Target, the SSB domain of single-stranded DNA-binding protein from Buchnera aphidicola subsp. Baizongia pistaciae: INKVILIGYLGQDPDVRYMQNGSAVTNITLATSETWKDKNNGEIKEKTEWHRIVFFNKLAEIAGEYLKKGSQVYIEGSLQTRKWKDQNGIERYITEIIVSVGGTMQ

Starting antibody Fv, numbered sequentially along each chain: VH: QVQLVQSGAEVKKPGASVKVSCKASGYNFTRYLIHWVRQAPGQGLEWMGRIFPESGATKYAPRLQDRVTMTRDTSTSTVYMELSSLRSEDTAVYYCARDKGSRNLYWGQGTTVTVSS VL: DVVMTQSPLSLPVTLGQPASISCKSSQSLLYIKNINLLNWFQQRPGQSPRRLIYWATKRDSGVPDRFSGSGSGTDFTLKISRVEAEDVGVYYCMQDLEIEWTFGQGTRLEIK

Predicted complex (target, then binder):
């Protein structure tokens, strides 16, 4: 099973692009946060994770129109890791969540 | 202010080609789709295709795919629609329209193309 | 191929009275949740089209409150609560669920 479920907030407005075959691709970054109490000193700790979410085709167009910076969204998708080279030619890996939007929350 | 200004009316003979321009201003030209829609006299609206100016990526209506070509010139913020092998039924007003989702669509003023022998 | 069918094709209305235009699609336009990818356009005589409604029910910016859209799935309605002289023109429904836009045949609204 390759399934990811997130509820989080957009860090920036969606980035909508169109490929040569006319298909849309939309990228967002989604913040999720966890909080806990430090057992040693009682302080409240927080950790924020940033997730790269990719939408395709009509879903990409709808996401680009519906979502904006600060929007809260529920998503379901799957992990996909791909290779890319940076400007120095170094091979790098990026993990993205490929999503079908199961429901949009405001 | 967003504005789409189209080229002037054209009269063509059957078998010729026509190229209509649509010059955009008042916004970031490369980031918005431009659609082309035509309207024959007394008839409804027919979608012809769209172009994404940043990449030049296009999608055409299947019924026109063999005859229509859309291009753009980012240095002049202009898109072009070329229709070849013209027939009398291609007589229409041709519109360009800027699209980005839920925001208002902006339309050009229209370009009349008349195909007659 | 999504086919959009409007009725009536001709709609004479008394000034100040309501008007209602039906649009049926050959396929469901419901994309997700309650978002239906159905648009309504108005074309006044001699003018370019103007979008009135998107997502079946949302008014575009600057569109008067007397225009409202409703419906879901395959059946949609545009209503004008009180027709004014400036509302004369042709009204089109359009789907953008597919990449290709498909328009209805149009409904000509005229004042009796």
């Amino acid at each position: 099973i390759n399934k990811v479920i997130l509820i989080g907030y957009l860090g920036q407005d969606p980035d909508v692009r169109y490929m040569q075959n006319g298909s849309a691709v939309t990228n967002i970054t989604l913040a999720t946060s966890e909080t806990w109490k430090d057992k040693n000193n009682g302080e409240i700790k927080e950790k924020t994770e940033w997730h790269r979410i990719v939408f395709f085709n009509k879903l990409a167009e709808i996401a680009g129109e519906y979502l904006k910076k600060g929007s809260q969204v529920y998503i379901e998708g799957s992990l996909q890791t791909r290779k890319w080279k940076d400007q120095n030619g170094i091979e790098r890996y990026i993990t993205e969540i490929i999503v079908s939007v199961g429901g949009t929350m405001q | 202010q967003v504005q789409l200004v189209q080229s002037g009316a054209e009269v063509k003979k059957p078998g010729a080609s026509v190229k209509v321009s649509c010059k955009a201003s008042g916004y970031n030209f490369t980031r918005y789709l431009i659609h082309w829609v035509r309207q024959a006299p007394g008839q409804g609206l027919e979608w012809m295709g769209r172009i994404f100016p940043e990449s030049g990526a296009t999608k055409y209506a299947p019924r026109l795919q063999d005859r229509v070509t859309m291009t753009r010139d980012t240095s002049t913020s202009t898109v072009y629609m070329e229709l070849s092998s013209l027939r009398s039924e291609d007589t229409a007003v041709y519109y360009c329209a800027r699209d980005k989702g839920s925001r208002n669509l902006y339309w050009g003023q229209g370009t009349t193309v008349t195909v007659s022998s | 191929d999504v086919v959009m069918t409007q009725s009536p094709l001709s709609l004479p209305v008394t000034l100040g009275q309501p008007a209602s235009i039906s649009c049926k699609s050959s396929q469901s336009l419901l994309y997700i949740k309650n978002i239906n990818l159905l648009n309504w356009f108005q074309q006044r005589p001699g003018q370019s089209p103007r979008r009135l409604i998107y997502w079946a029910t949302k008014r575009d910016s600057g569109v008067p409150d007397r225009f409202s859209g409703s419906g879901s799935g395959t059946d949609f309605t545009l209503k004008i609560s009180r027709v004014e002289a400036e509302d004369v023109g042709v009204y089109y429904c359009m789907q953008d669920l597919e990449i290709e836009w498909t328009f209805g045949q149009g409904t000509r609204l005229e004042i009796k």

All structures and binding effects described here are computed, and none has been measured experimentally.

## Round 1

Heavy-chain p.Ser102Tyr is predicted to boost binding and gives the new working design. In CDR-H3, serine only grazes target Glu65, whereas tyrosine lies against the target's helical residues Lys58, Glu61, Ile62 and Glu65. The ring probably covers surface that serine cannot reach, although the pose also shifts.

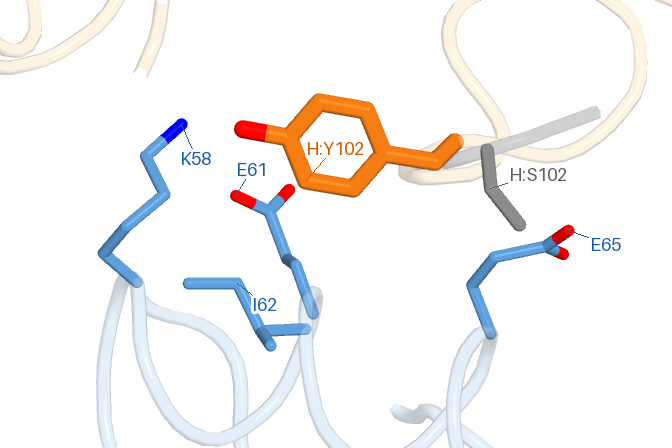
Heavy-chain p.Ser102Tyr (old side chain gray, new orange) with target Lys58, Glu61, Ile62 and Glu65 (blue). The close-ups each come from a single predicted structure, whose polar contacts are dashed; the text counts only contacts that most of the models share.

## Round 2

Heavy-chain p.Phe52Tyr + p.Lys100Tyr underperforms the working design in silico. Tyr100 reaches target Val16, but in a shifted pose residue 52 trades target Met19, Gln20 and Gly22 for Arg17. Heavy-chain Ser55 also loses its hydrogen bond to target Gln20, suggesting a looser hold on that loop.

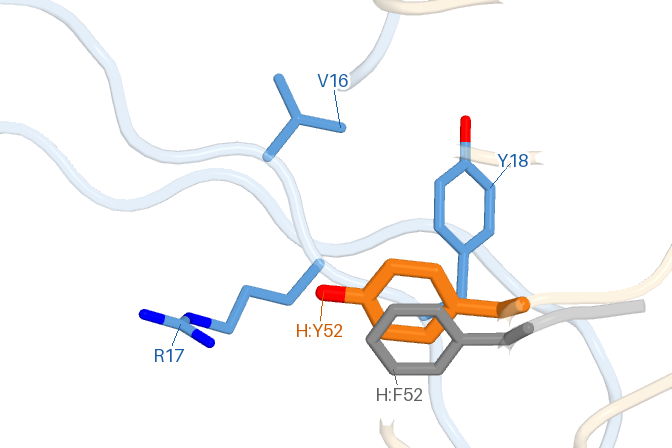
Heavy-chain p.Phe52Tyr with target Val16, Arg17 and Tyr18.

## Round 3

Heavy-chain p.Arg31Gly + p.Tyr102Thr is inferior by the score. Glycine gives up the salt bridge to target Asp15, and threonine, much shorter than tyrosine, only brushes target Glu65. This round alone cannot separate the two losses.

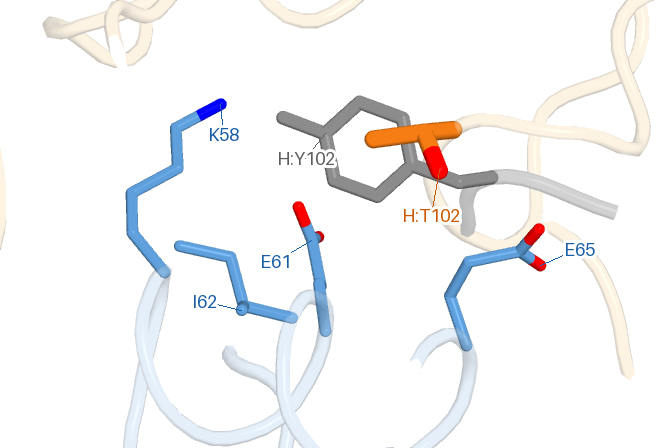
Heavy-chain p.Tyr102Thr with target Lys58, Glu61, Ile62 and Glu65.

## Round 4

With heavy-chain p.Arg31Phe + light-chain p.Trp55His, the model finds binding less likely. Histidine hydrogen-bonds to target Tyr66 but lacks tryptophan's packing against target Ile62 and Glu65. Uncharged phenylalanine cannot keep the salt bridge to target Asp15.

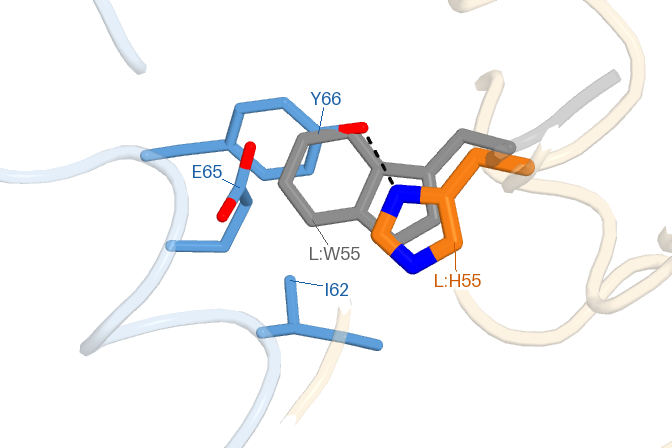
Light-chain p.Trp55His with target Ile62, Glu65 and Tyr66.

## Round 5

Light-chain p.Trp55Leu is predicted to diminish binding. The CDR-L2 tryptophan spans target Ile62, Glu65 and Tyr66, while leucine retains only Tyr66 and the pose moves. Hydrophobicity alone seems insufficient without the broad indole ring.

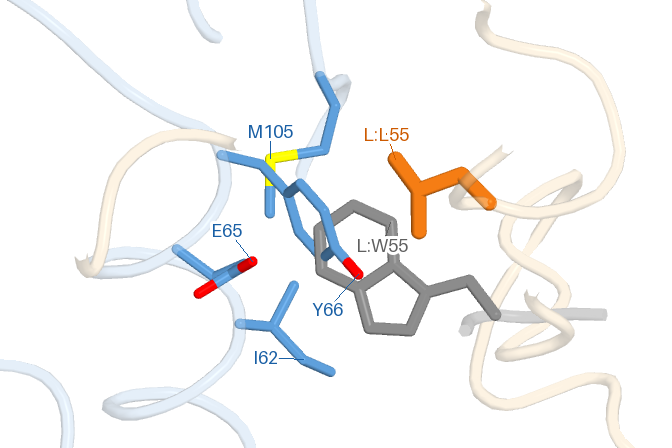
Light-chain p.Trp55Leu with target Ile62, Glu65, Tyr66 and Met105.

## Round 6

Heavy-chain p.Leu33His + light-chain p.Lys33Pro is slightly superior by the score, and both mutations are kept. Histidine preserves packing against target Tyr18 and adds a hydrogen bond to the target Gly22 backbone, which leucine's side chain cannot form. Proline loses lysine's contact with target Gln106. Neither mutation can be credited alone.

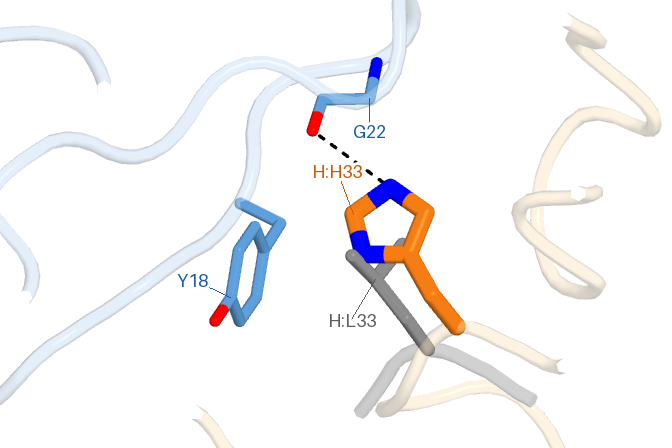
Heavy-chain p.Leu33His with target Tyr18 and Gly22.

## Round 7

Heavy-chain p.Arg31Gly leaves predicted binding about unchanged and is not adopted. The arginine's salt bridge to target Asp15 disappears, but heavy-chain Lys100 forms one instead, possibly compensating. This points to the Tyr102 replacement as the likelier liability in round 3.

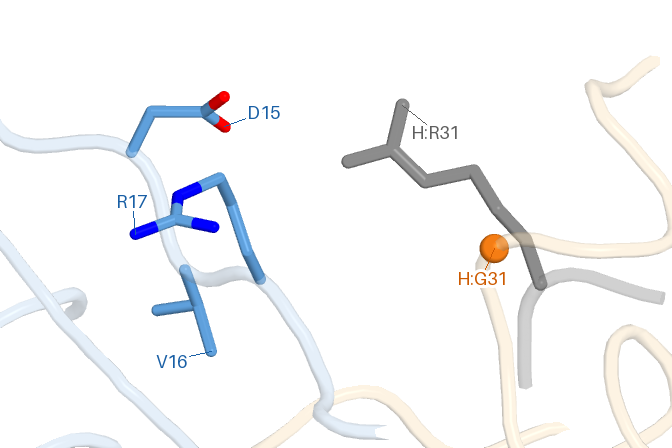
Heavy-chain p.Arg31Gly with target Asp15, Val16 and Arg17.

## Round 8

Heavy-chain p.Tyr102Thr + light-chain p.Tyr31Glu greatly underperforms in silico. Both original tyrosines rest against target Lys58 and Ile62, so replacing them plausibly strips aromatic cover from the helix. The variant cannot be placed reliably, leaving its contacts unknown.

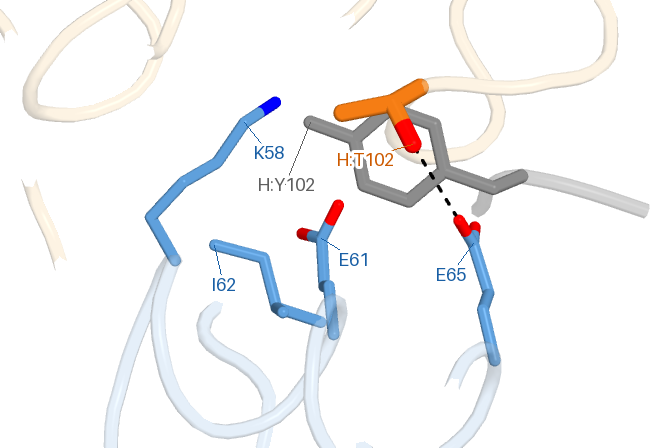
Heavy-chain p.Tyr102Thr with target Lys58, Glu61, Ile62 and Glu65.

## Round 9

Heavy-chain p.Phe52Val + light-chain p.Trp55Phe is far less likely to bind, by the model. Valine loses target Tyr18 and Gln20, keeping only Gly22, and Phe55 no longer reaches target Ile62. Smaller side chains probably thin the packing on both hairpin and helix.

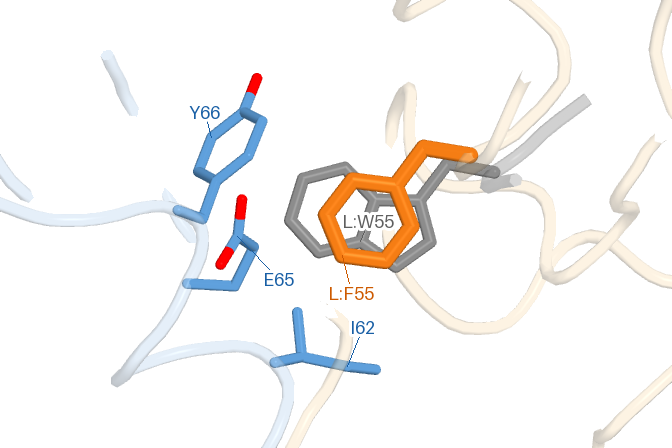
Light-chain p.Trp55Phe with target Ile62, Glu65 and Tyr66.

## Round 10

Heavy-chain p.Ala57Ser + p.Tyr102Phe is predicted to diminish binding sharply. Serine, like alanine, contacts target Asn21. Phenylalanine loses tyrosine's hydrogen bond to target Lys58 and its contact with target Glu65. The hydroxyl may therefore matter, though its removal is not tested alone.

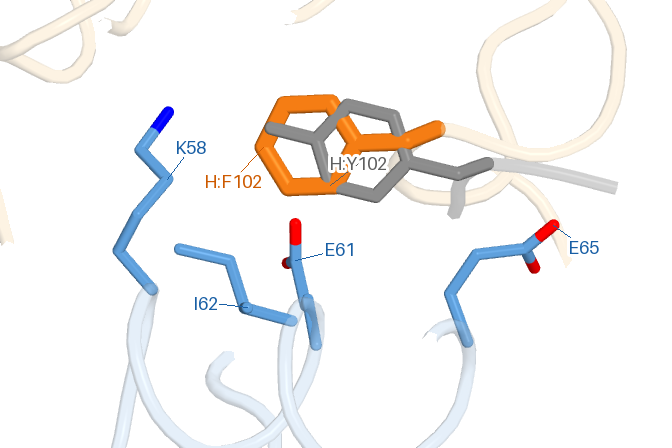
Heavy-chain p.Tyr102Phe with target Lys58, Glu61, Ile62 and Glu65.

## Round 11

By the score, light-chain p.Asn34Asp is inferior to the working design. The asparagine has no consistent target contact, and aspartate merely skims target Thr104. The mutation adds negative charge to CDR-L1, but its direct contacts do not explain the result.

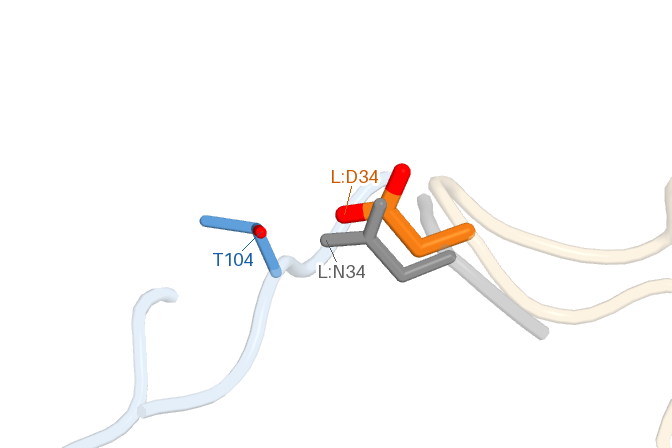
Light-chain p.Asn34Asp with target Thr104.

## Round 12

Light-chain p.Pro33Met + p.Trp55Phe underperforms by a wide margin in silico. No dependable pose emerges. In the working design, Pro33 hardly meets the target whereas Trp55 lies along its helix, so losing the indole is the more plausible cause.

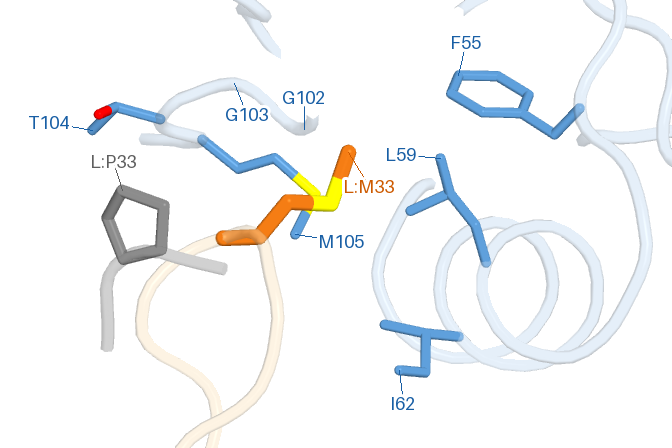
Light-chain p.Pro33Met with nearby target residues, including Gly103, Thr104 and Met105.

## Round 13

Heavy-chain p.Phe52Leu + p.Ala57Asn scores about level with the working design, which is retained. Leucine keeps target Tyr18 while losing Gln20 and Gly22, and asparagine maintains contact with target Asn21. An aromatic ring thus seems dispensable at position 52, at least in this pairing.

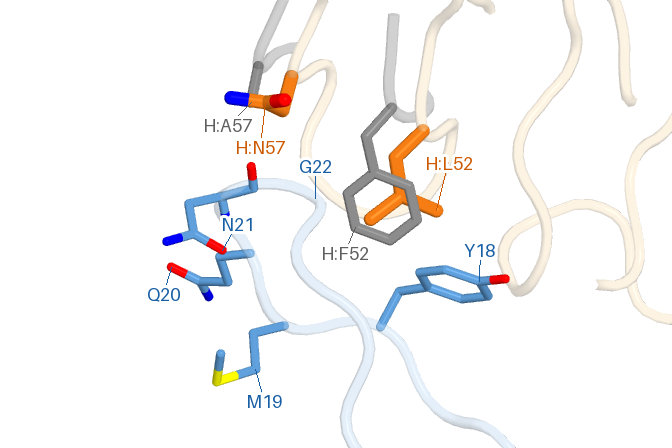
Heavy-chain p.Phe52Leu + p.Ala57Asn with target Tyr18 through Gly22.

## Round 14

Heavy-chain p.His33Ile + p.Tyr102Gln is far inferior by the score. Isoleucine stays against target Tyr18 but cannot hydrogen-bond to target Gly22. The pose shifts, and Gln102 leaves the helix for a glancing contact with target Asp13. Both losses may contribute.

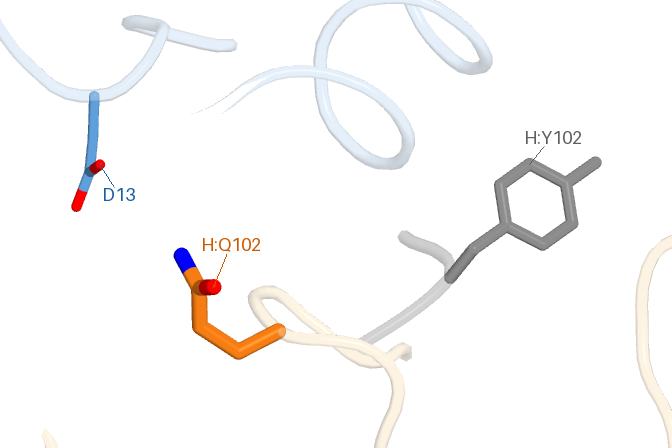
Heavy-chain p.Tyr102Gln with target Asp13.

## Round 15

Heavy-chain p.Tyr102Trp + p.Arg103Leu makes binding much less likely, by the model. The pose is too uncertain to assign contacts. Leucine cannot reproduce arginine's salt bridge to target Glu65, and the bulkier tryptophan may fit poorly where tyrosine sits.

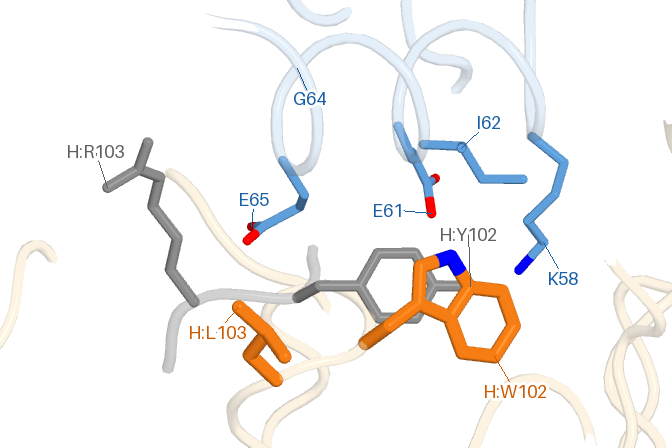
Heavy-chain p.Tyr102Trp + p.Arg103Leu with target Lys58, Glu61, Ile62, Gly64 and Glu65.

## Round 16

Heavy-chain p.Arg31Asp + p.Ala57Ser outperforms the working design in silico, and both mutations are carried forward. Serine adds a hydrogen bond to the target Asn21 backbone, which it does not make in round 10. Asp31 gives up the salt bridge to target Asp15, while the heavy-chain Gly101 backbone gains hydrogen bonds to target Tyr18 and Glu61. The benefit may partly reflect a resettled CDR-H3 and cannot be assigned to either mutation.

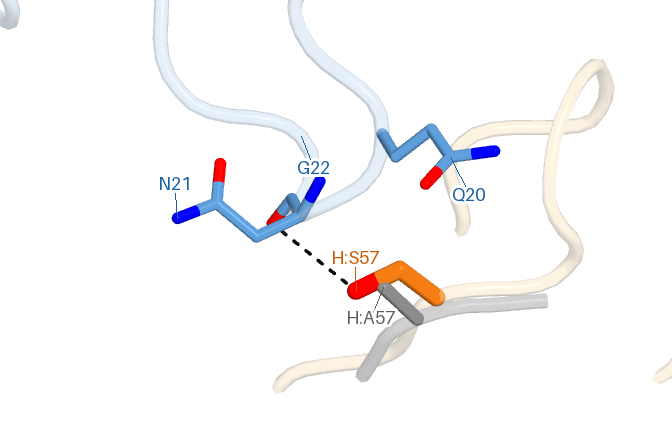
Heavy-chain p.Ala57Ser with target Gln20, Asn21 and Gly22.

## Round 17

Heavy-chain p.Gly101Val + light-chain p.Asp96Gly is predicted to diminish binding greatly and is discarded. The model finds no reliable placement. Valine may crowd the backbone's close approach to target Tyr18 and Glu61, and glycine removes the carboxylate that pairs with target Lys58.

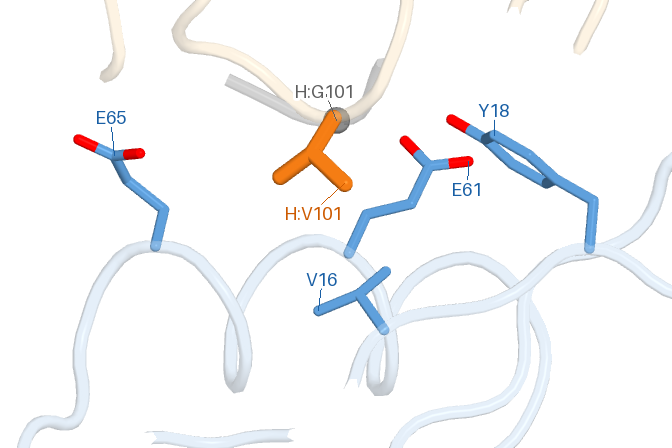
Heavy-chain p.Gly101Val with target Val16, Tyr18, Glu61 and Glu65.

## Final design

The best design comes from round 16 and carries heavy-chain p.Arg31Asp + p.Leu33His + p.Ala57Ser + p.Ser102Tyr and light-chain p.Lys33Pro. It is far superior to the starting design by the score, and its interface is predicted with moderate confidence.

Final sequence: VH: QVQLVQSGAEVKKPGASVKVSCKASGYNFTDYHIHWVRQAPGQGLEWMGRIFPESGSTKYAPRLQDRVTMTRDTSTSTVYMELSSLRSEDTAVYYCARDKGYRNLYWGQGTTVTVSS VL: DVVMTQSPLSLPVTLGQPASISCKSSQSLLYIPNINLLNWFQQRPGQSPRRLIYWATKRDSGVPDRFSGSGSGTDFTLKISRVEAEDVGVYYCMQDLEIEWTFGQGTRLEIK

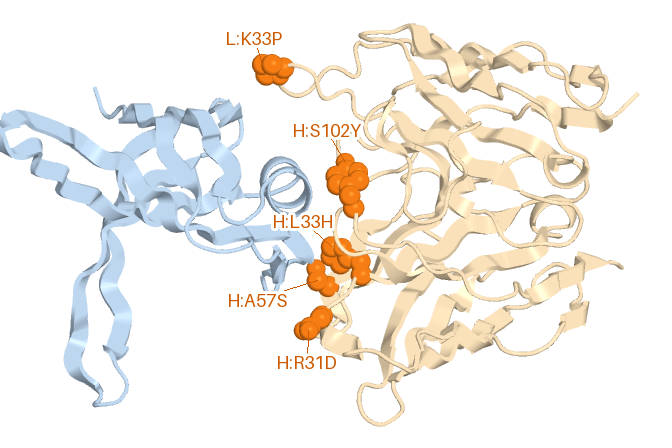
The final complex, with the target pale blue, the binder pale orange and side chains differing from the start as orange spheres.

## What the predictions favor

On the target helix from Lys58 to Tyr66, the predictions favor broad aromatic side chains. Heavy-chain Tyr102 and light-chain Trp55 have the clearest support, each from a single mutation. Light-chain Tyr31, Ile35 and Leu37 add packing around target Ile62, and light-chain Asp96 supplies a countercharge for target Lys58.

On the target hairpin from Tyr18 to Gly22, they favor a sizeable hydrophobic residue at heavy-chain 52, with heavy-chain His33, Arg50, Ser55 and Ser57 hydrogen-bonding to the target backbone. Heavy-chain Gly101 links hairpin and helix through its own backbone, whereas a salt bridge from heavy-chain 31 appears unnecessary.

The predictions disfavor replacing heavy-chain Tyr102, shrinking light-chain Trp55 and placing aspartate at light-chain 34. On evidence from paired mutations only, they also argue against valine at heavy-chain 52 or 101 and against removing light-chain Tyr31 or Asp96.